Researcher: The target is 3-deoxy-manno-octulosonate cytidylyltransferase from Gammaproteobacteria: MSFSVVVPARYASARLPGKALADLAGKPMVLRVAERCLLSAAGQVWVATDDQRIADAVGERCPVVMTRPDHPSGTDRLQEVVTQLGLADDDIIVNVQGDEPLIPPEVINQVAENLAANPDCQMATLCEPITAAGDLFSADICKVVFDNRGRALYFSRAPIPWDRTAFAKDREQLGDGEWWRHIGIYAYRAGFLHQFVNWPPAPLEKLESLEQLRALANGAAIHVAPACKDVPGGVDTPEDLERMRTLLRGGAHD

The starting binder is a nanobody, numbered sequentially along its chain: QVQLVESGGGLVQAGGSLRLSCTASGRTSDIILMAWFRQAPGKERDRVSAILRDDGDTWYHDSVKGRFTISRDNAKNTVYLQMNSLKPEDTAVYYCAALEFLGSVTEEGYDYWGQGTQVTVSS

Structure prediction before any mutation:
Amino acid sequence: MSFSVVVPARYASARLPGKALADLAGKPMVLRVAERCLLSAAGQVWVATDDQRIADAVGERCPVVMTRPDHPSGTDRLQEVVTQLGLADDDIIVNVQGDEPLIPPEVINQVAENLAANPDCQMATLCEPITAAGDLFSADICKVVFDNRGRALYFSRAPIPWDRTAFAKDREQLGDGEWWRHIGIYAYRAGFLHQFVNWPPAPLEKLESLEQLRALANGAAIHVAPACKDVPGGVDTPEDLERMRTLLRGGAHD
Amino acid sequence: QVQLVESGGGLVQAGGSLRLSCTASGRTSDIILMAWFRQAPGKERDRVSAILRDDGDTWYHDSVKGRFTISRDNAKNTVYLQMNSLKPEDTAVYYCAALEFLGSVTEEGYDYWGQGTQVTVSS
Repeated sequence: MSFSVVVPARYASARLPGKALADLAGKPMVLRVAERCLLSAAGQVWVATDDQRIADAVGERCPVVMTRPDHPSGTDRLQEVVTQLGLADDDIIVNVQGDEPLIPPEVINQVAENLAANPDCQMATLCEPITAAGDLFSADICKVVFDNRGRALYFSRAPIPWDRTAFAKDREQLGDGEWWRHIGIYAYRAGFLHQFVNWPPAPLEKLESLEQLRALANGAAIHVAPACKDVPGGVDTPEDLERMRTLLRGGAHD
Repeated sequence: QVQLVESGGGLVQAGGSLRLSCTASGRTSDIILMAWFRQAPGKERDRVSAILRDDGDTWYHDSVKGRFTISRDNAKNTVYLQMNSLKPEDTAVYYCAALEFLGSVTEEGYDYWGQGTQVTVSS
């Protein structure tokens, strides 16, 4: 089974301008992510960008797909990549964010393999257990519920599933239930991306600000499974960048 | 322009250990990643483990995780594969490979290959 990895990278970042080019131990962050993806089982690794500075920084080391600057989302950019590369409809693509230099290669492989093993699904993603009530009730954390076959039933910023008895009394402690945090790594079938970008944003998607709900609203199945390894946080802030520099200088990770 | 030479193969009983070495010579400065592949009789060549040369990040195929350890000595341009708890199904020719360009991690994407070293694990 073969899949491709696409690492999207834009110059603009609200909290850390030029983030994709930020130096991590002597290399731009986007190049570190692309090198990490070489440790996966992917057949091909691509950087997708709309900015020539990023293309120039990585182009002699990694293949670059130049995309339009005016895409409304990263998924629209990914569809352009599929078109430019001439991928077949059943080809599998994993979208690895350009700000996750410590993404475990096993997690990249897992999401691709899960999609390949589930032909009725158009997308695959991962989750991890929620162990603190504060996380369950945080609107910044996406929660997912799924059926016994690993099909997503819903994603929400709300605390789902609702423990009717416990949460009527106390929202500071989790009971005996299982709650799952969505991990925002995806595998897609290349052909599905053409459909996805032709659908208008769904009302559920707009309310939740969760793009994957467009797929569910149109009846597309999304596979979900617990991640096989802990997925470290990405780089969003200057503090994250310094933490990541420290980790890479020491060589300590998986 | 880069030559890879493996050593350390041989015959070992199940449960035993071997250490493979791969030394790179020539113009090695552009190597990004080195890997071990193996090919059992009648099977395709599969990647067993890989290591990024600059920062030492590693990858292991599930079939060897916990038993095999890849490591590097950049001063000697050498990569090692420590193989512990060997099983008969680990019997294969082991190849060292090196990659200079990030585009592909399949067999076809690797720029340099060693000649291979036989590992045989008897039951």

How does it sit?

Modeller: All structures and outcomes here are model predictions, not measurements. The binder's CDR1 and CDR2 lie against the target helix carrying E35, L38 and L39, with CDR2 aspartates pairing with target K27, R32 and R36. CDR3 reaches the target's V45 strand and E60–P63 loop.

Researcher: Does binding go down with F101Y in CDR3?

Modeller: No, predicted binding stays level. Both rings pack against target E60 through P63, so the hydroxyl seems to add little. F101 stays.

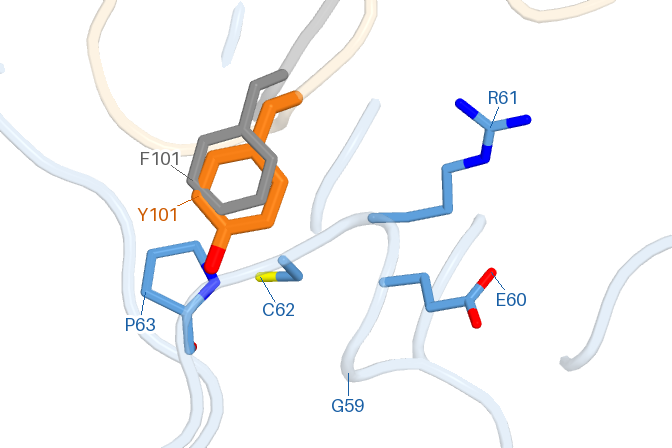
F101Y beside target G59 to P63, with the old side chain gray, the new one orange and target residues blue. These views use one predicted model apiece and draw its polar contacts as dashes; the text goes by what most predictions agree on, which may be fewer bonds.

Researcher: Does I51R in CDR2 do anything to binding?

Modeller: Not really, it is predicted to be neutral. Isoleucine has no stable target contact, and arginine only grazes target D254. I51 stays.

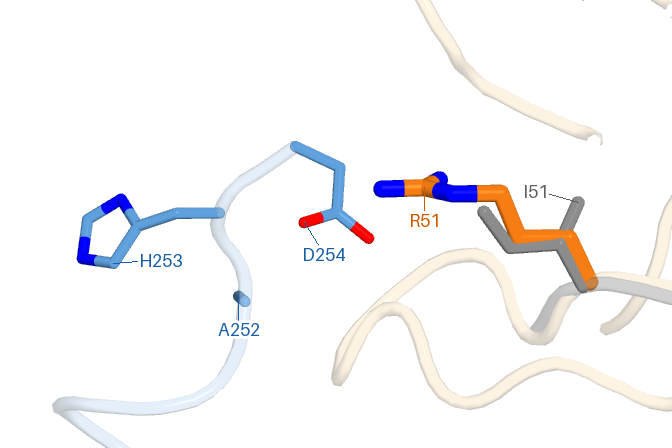
I51R with target A252, H253 and D254.

Researcher: Would A50D in CDR2 bind better or worse than the best design so far?

Modeller: Far worse, by prediction, with no reliable placement on the target. A50 sits just within reach of target L39, probably a poor spot for a charge that needs water. The change is dropped.

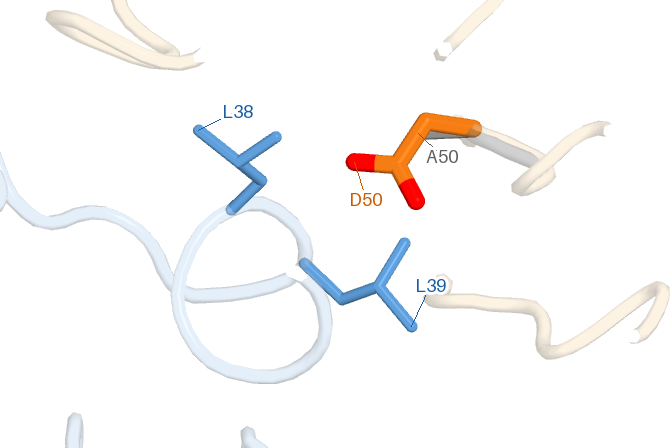
A50D laid onto the earlier design's pose, with target L38 and L39.

Researcher: Can L99K in CDR3 out-bind the best design so far?

Modeller: Yes, it is predicted to. Leucine only brushes target L38, whereas lysine packs against it, perhaps using its long hydrocarbon stem. K99 carries forward.

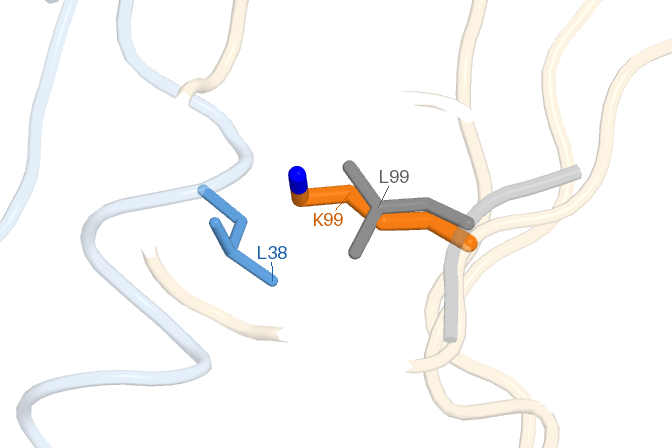
L99K with target L38.

Researcher: Does I32L in CDR1, together with K99L, reduce affinity?

Modeller: Yes, predicted affinity falls. Binder residue 32 trades target E35 for R61, and residue 99 loses its close fit with target L38. Undoing the previous gain could explain this, so I32L's share is unclear. Neither is kept.

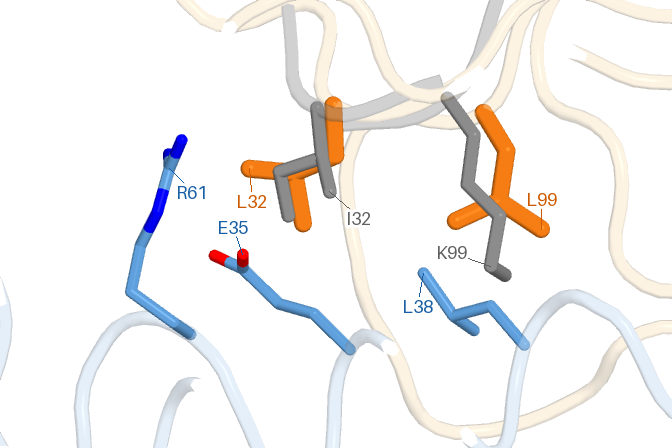
I32L and K99L with target E35, L38 and R61.

Researcher: Does binding drop with L33F in CDR1 and G103S in CDR3?

Modeller: Yes, sharply in the prediction, and no dependable pose emerges. Binder L33 normally rests on target L38, and G103 forms a backbone hydrogen bond with target V45. A larger ring or a side chain replacing glycine could each crowd the fit. Both are dropped.

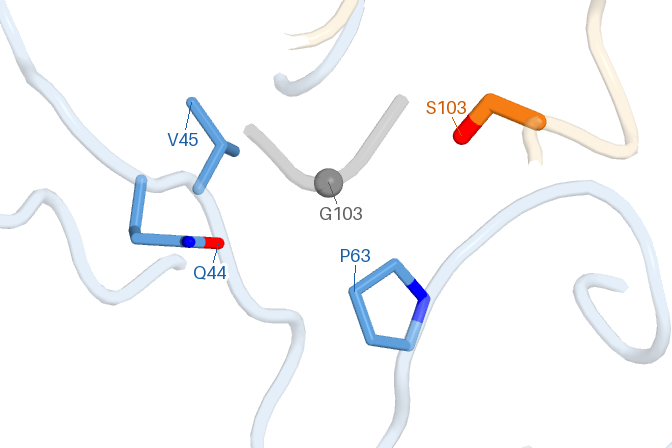
G103S laid onto the earlier design's pose, with target Q44, V45 and P63.

Researcher: What do L33P and the CDR3 change S104Y do to binding?

Modeller: They weaken predicted binding greatly, leaving the pose uncertain. Proline may distort the backbone where L33 meets target L38. Tyrosine may not fit where S104 hydrogen-bonds to target G43 and Q44. Either could be responsible, and neither is kept.

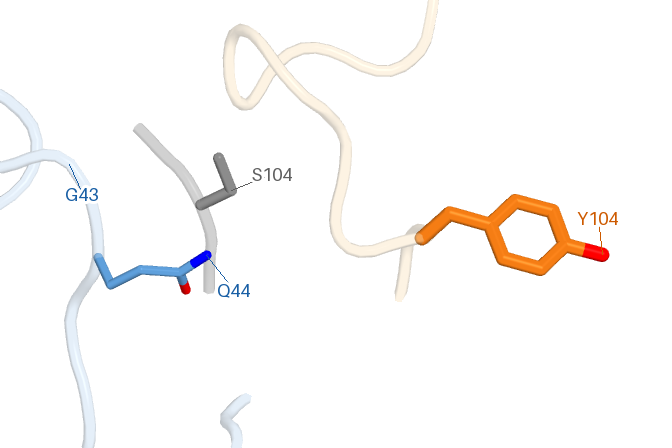
S104Y laid onto the earlier design's pose, with target G43 and Q44.

Researcher: Would L102I in CDR3 bind better or worse?

Modeller: Far better, the model predicts. Isoleucine keeps leucine's contacts with target A34, E35, L38, R61 and C62, including the backbone hydrogen bond to R61, and adds target L31 and V45. Its branching seems to fill this largely hydrophobic pocket more completely. I102 carries forward.

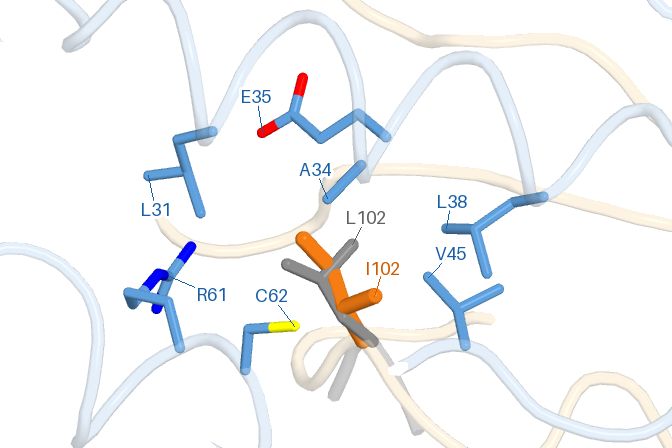
L102I with target L31, A34, E35, L38, V45, R61 and C62.

Researcher: Can D30G in CDR1 beat the best design so far?

Modeller: No, the prediction is a tie. Aspartate packs against target R61, while glycine hydrogen-bonds to it through the backbone, perhaps an even trade. D30 stays.

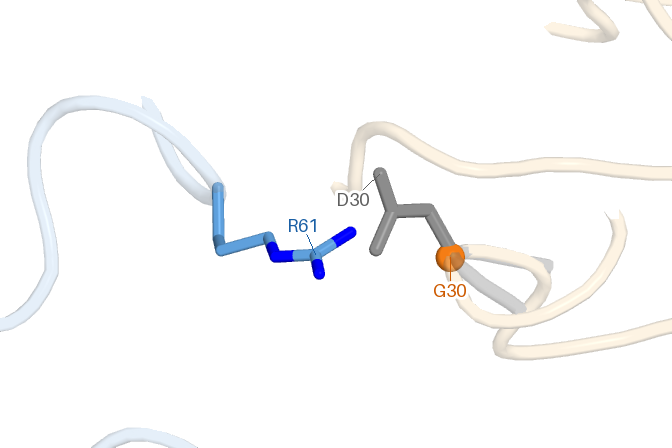
D30G with target R61.

Researcher: Do F101E and I102V together reduce affinity?

Modeller: Yes, computed affinity declines. Glutamate keeps only target R61 from the stretch the ring covers, and the shorter valine loses packing with target L31 and R61. Both thin the interface, so the cost cannot be assigned to one. The pair is dropped.

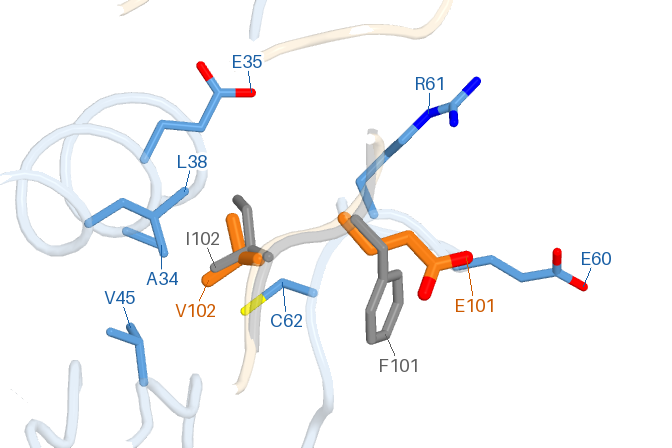
F101E and I102V with target A34, E35, L38, V45 and E60 to C62.

Researcher: Does binding go down with D57S in CDR2 and V105A in CDR3?

Modeller: No, predicted binding goes up. Serine replaces a salt bridge to target R36 with a hydrogen bond. Alanine packs on target L38, and its backbone bond moves from target G43 to A42. Binder R47 gains a hydrogen bond to target L39's backbone and binder W59 reaches target P105, though I102 loses target L31. Smaller side chains may let the binder settle differently, but neither change is tested alone. Both carry forward.

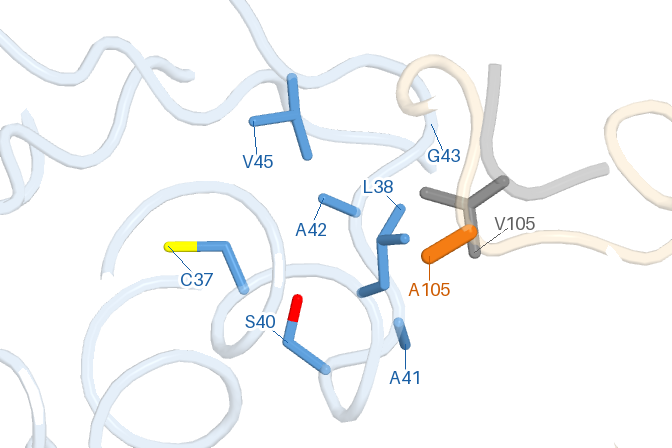
V105A with target C37, L38, S40 to G43 and V45.

Researcher: Does I32Y affect binding at all?

Modeller: Yes, it is predicted to weaken it. Isoleucine now touches target L38, whereas tyrosine lies against target E35, and binder W59 loses target P105. Yet binder D54 and D55 gain salt bridges and I102 regains target L31, so the contacts do not readily explain the loss. I32 stays.

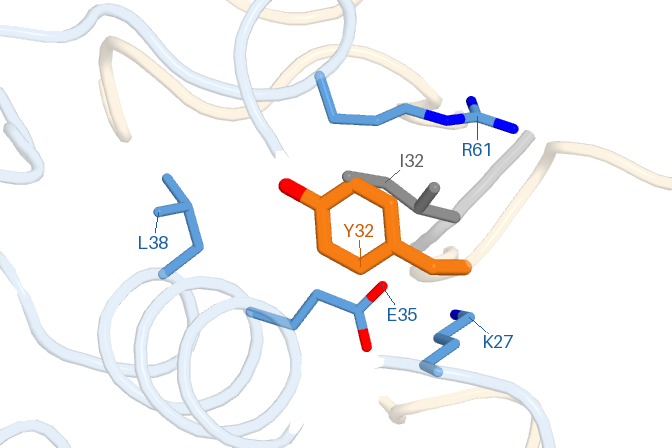
I32Y with target K27, E35, L38 and R61.

Researcher: Would D55E in CDR2, with K99L, bind better or worse?

Modeller: Better, by prediction. Aspartate only skims target R32 and L248, while the longer glutamate forms a salt bridge with target R36. Leucine at 99 now packs against target L38, as lysine does. Binder D54 pairs with target R32 and I102 regains target L31, while I32 leaves target L38. Glutamate's reach is a plausible cause, though it is not isolated. Both carry forward.

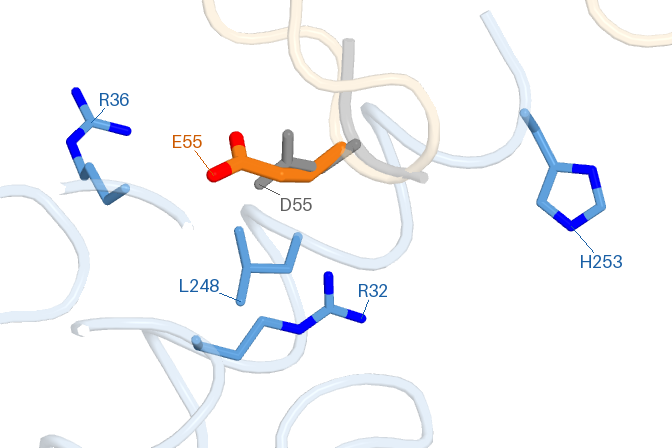
D55E with target R32, R36, L248 and H253.

Researcher: Can A105L out-bind the best design so far?

Modeller: No, it is predicted to fall far short. Leucine trades target A41 for Q44, and its backbone bond shifts from target A42 to G43, the partner seen with valine. Binder L33 and R47 lose target L39, despite new contacts between binder D30 and target R61. The bulk probably levers the binder off that part of the helix. A105 stays.

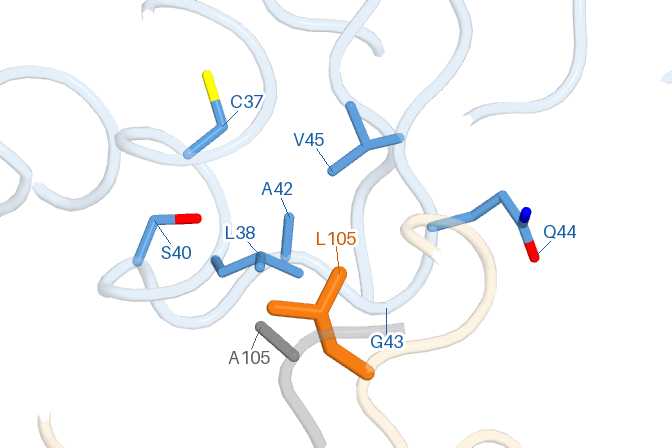
A105L with target C37, L38, S40 and A42 to V45.

Researcher: Does T106W in CDR3 reduce affinity?

Modeller: Yes, modelled affinity falls steeply. Threonine hardly meets target A41 to G43, while tryptophan hydrogen-bonds to A42's backbone and packs against G43. Binder D30 again gains target R61, and binder L33 and R47 again lose target L39. The local gains seem to cost the binder its seating. T106 stays.

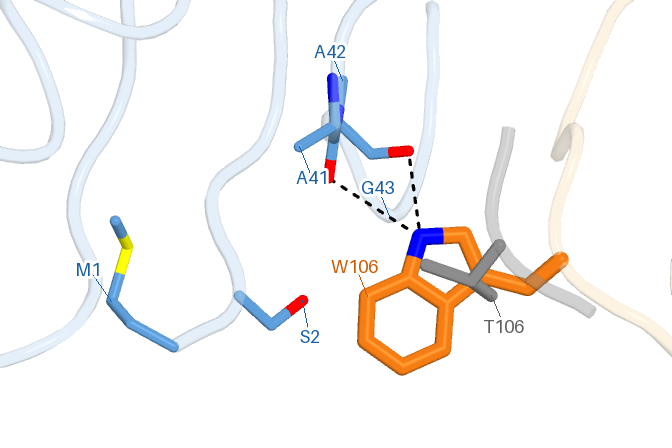
T106W with target M1, S2 and A41 to G43.

Researcher: Does binding go down with L33E and the CDR2 change T58L?

Modeller: Yes, predicted binding drops heavily, with no trustworthy pose. Glutamate puts a charge where L33 covers target L38 and L39, while T58 has only marginal contact with L39. That makes L33E the likelier cause, without proving it. Both are dropped.

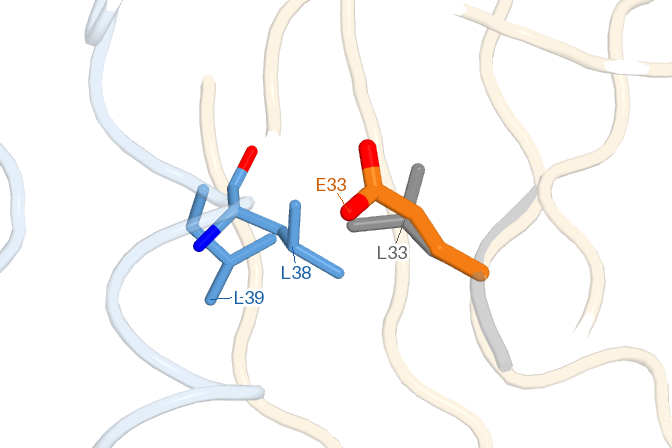
L33E laid onto the earlier design's pose, with target L38 and L39.

Researcher: Which design is best overall?

Modeller: The one carrying D55E, D57S, L102I and V105A: QVQLVESGGGLVQAGGSLRLSCTASGRTSDIILMAWFRQAPGKERDRVSAILRDEGSTWYHDSVKGRFTISRDNAKNTVYLQMNSLKPEDTAVYYCAALEFIGSATEEGYDYWGQGTQVTVSS

It has a confidently modelled interface and is predicted to bind far better than the start.

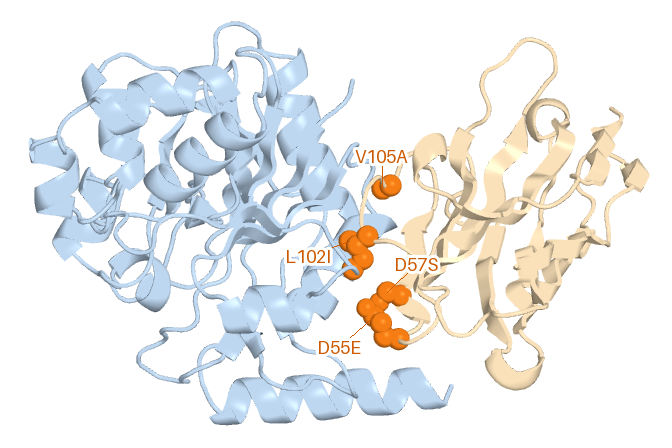
The whole final complex, target pale blue and binder pale orange, with side chains that differ from the start as orange spheres.

Researcher: What does this target want from a binder?

Modeller: The predictions favor isoleucine at binder position 102, filling the pocket between the target's helix, V45 and C62, and an aromatic ring at 101 against target E60 to P63. Binder G103, S104 and A105 are small and hydrogen-bond to the target's backbone from A42 to V45.

Target L38 and L39 favor mostly hydrophobic cover, supplied by binder L33, L52 and W59, with leucine or lysine at 99 depending on context. Binder framework residue R47 bonds to the backbone there. Target R32 and R36 suit acidic or polar partners, here D54, E55 and S57.

The predictions disfavor an acid at binder position 50, tyrosine at 32, and bulk at 105 or 106. Every design replacing L33 also fares much worse, though always with a second change. New contacts at the edge do not appear to repay losing hold of target L39.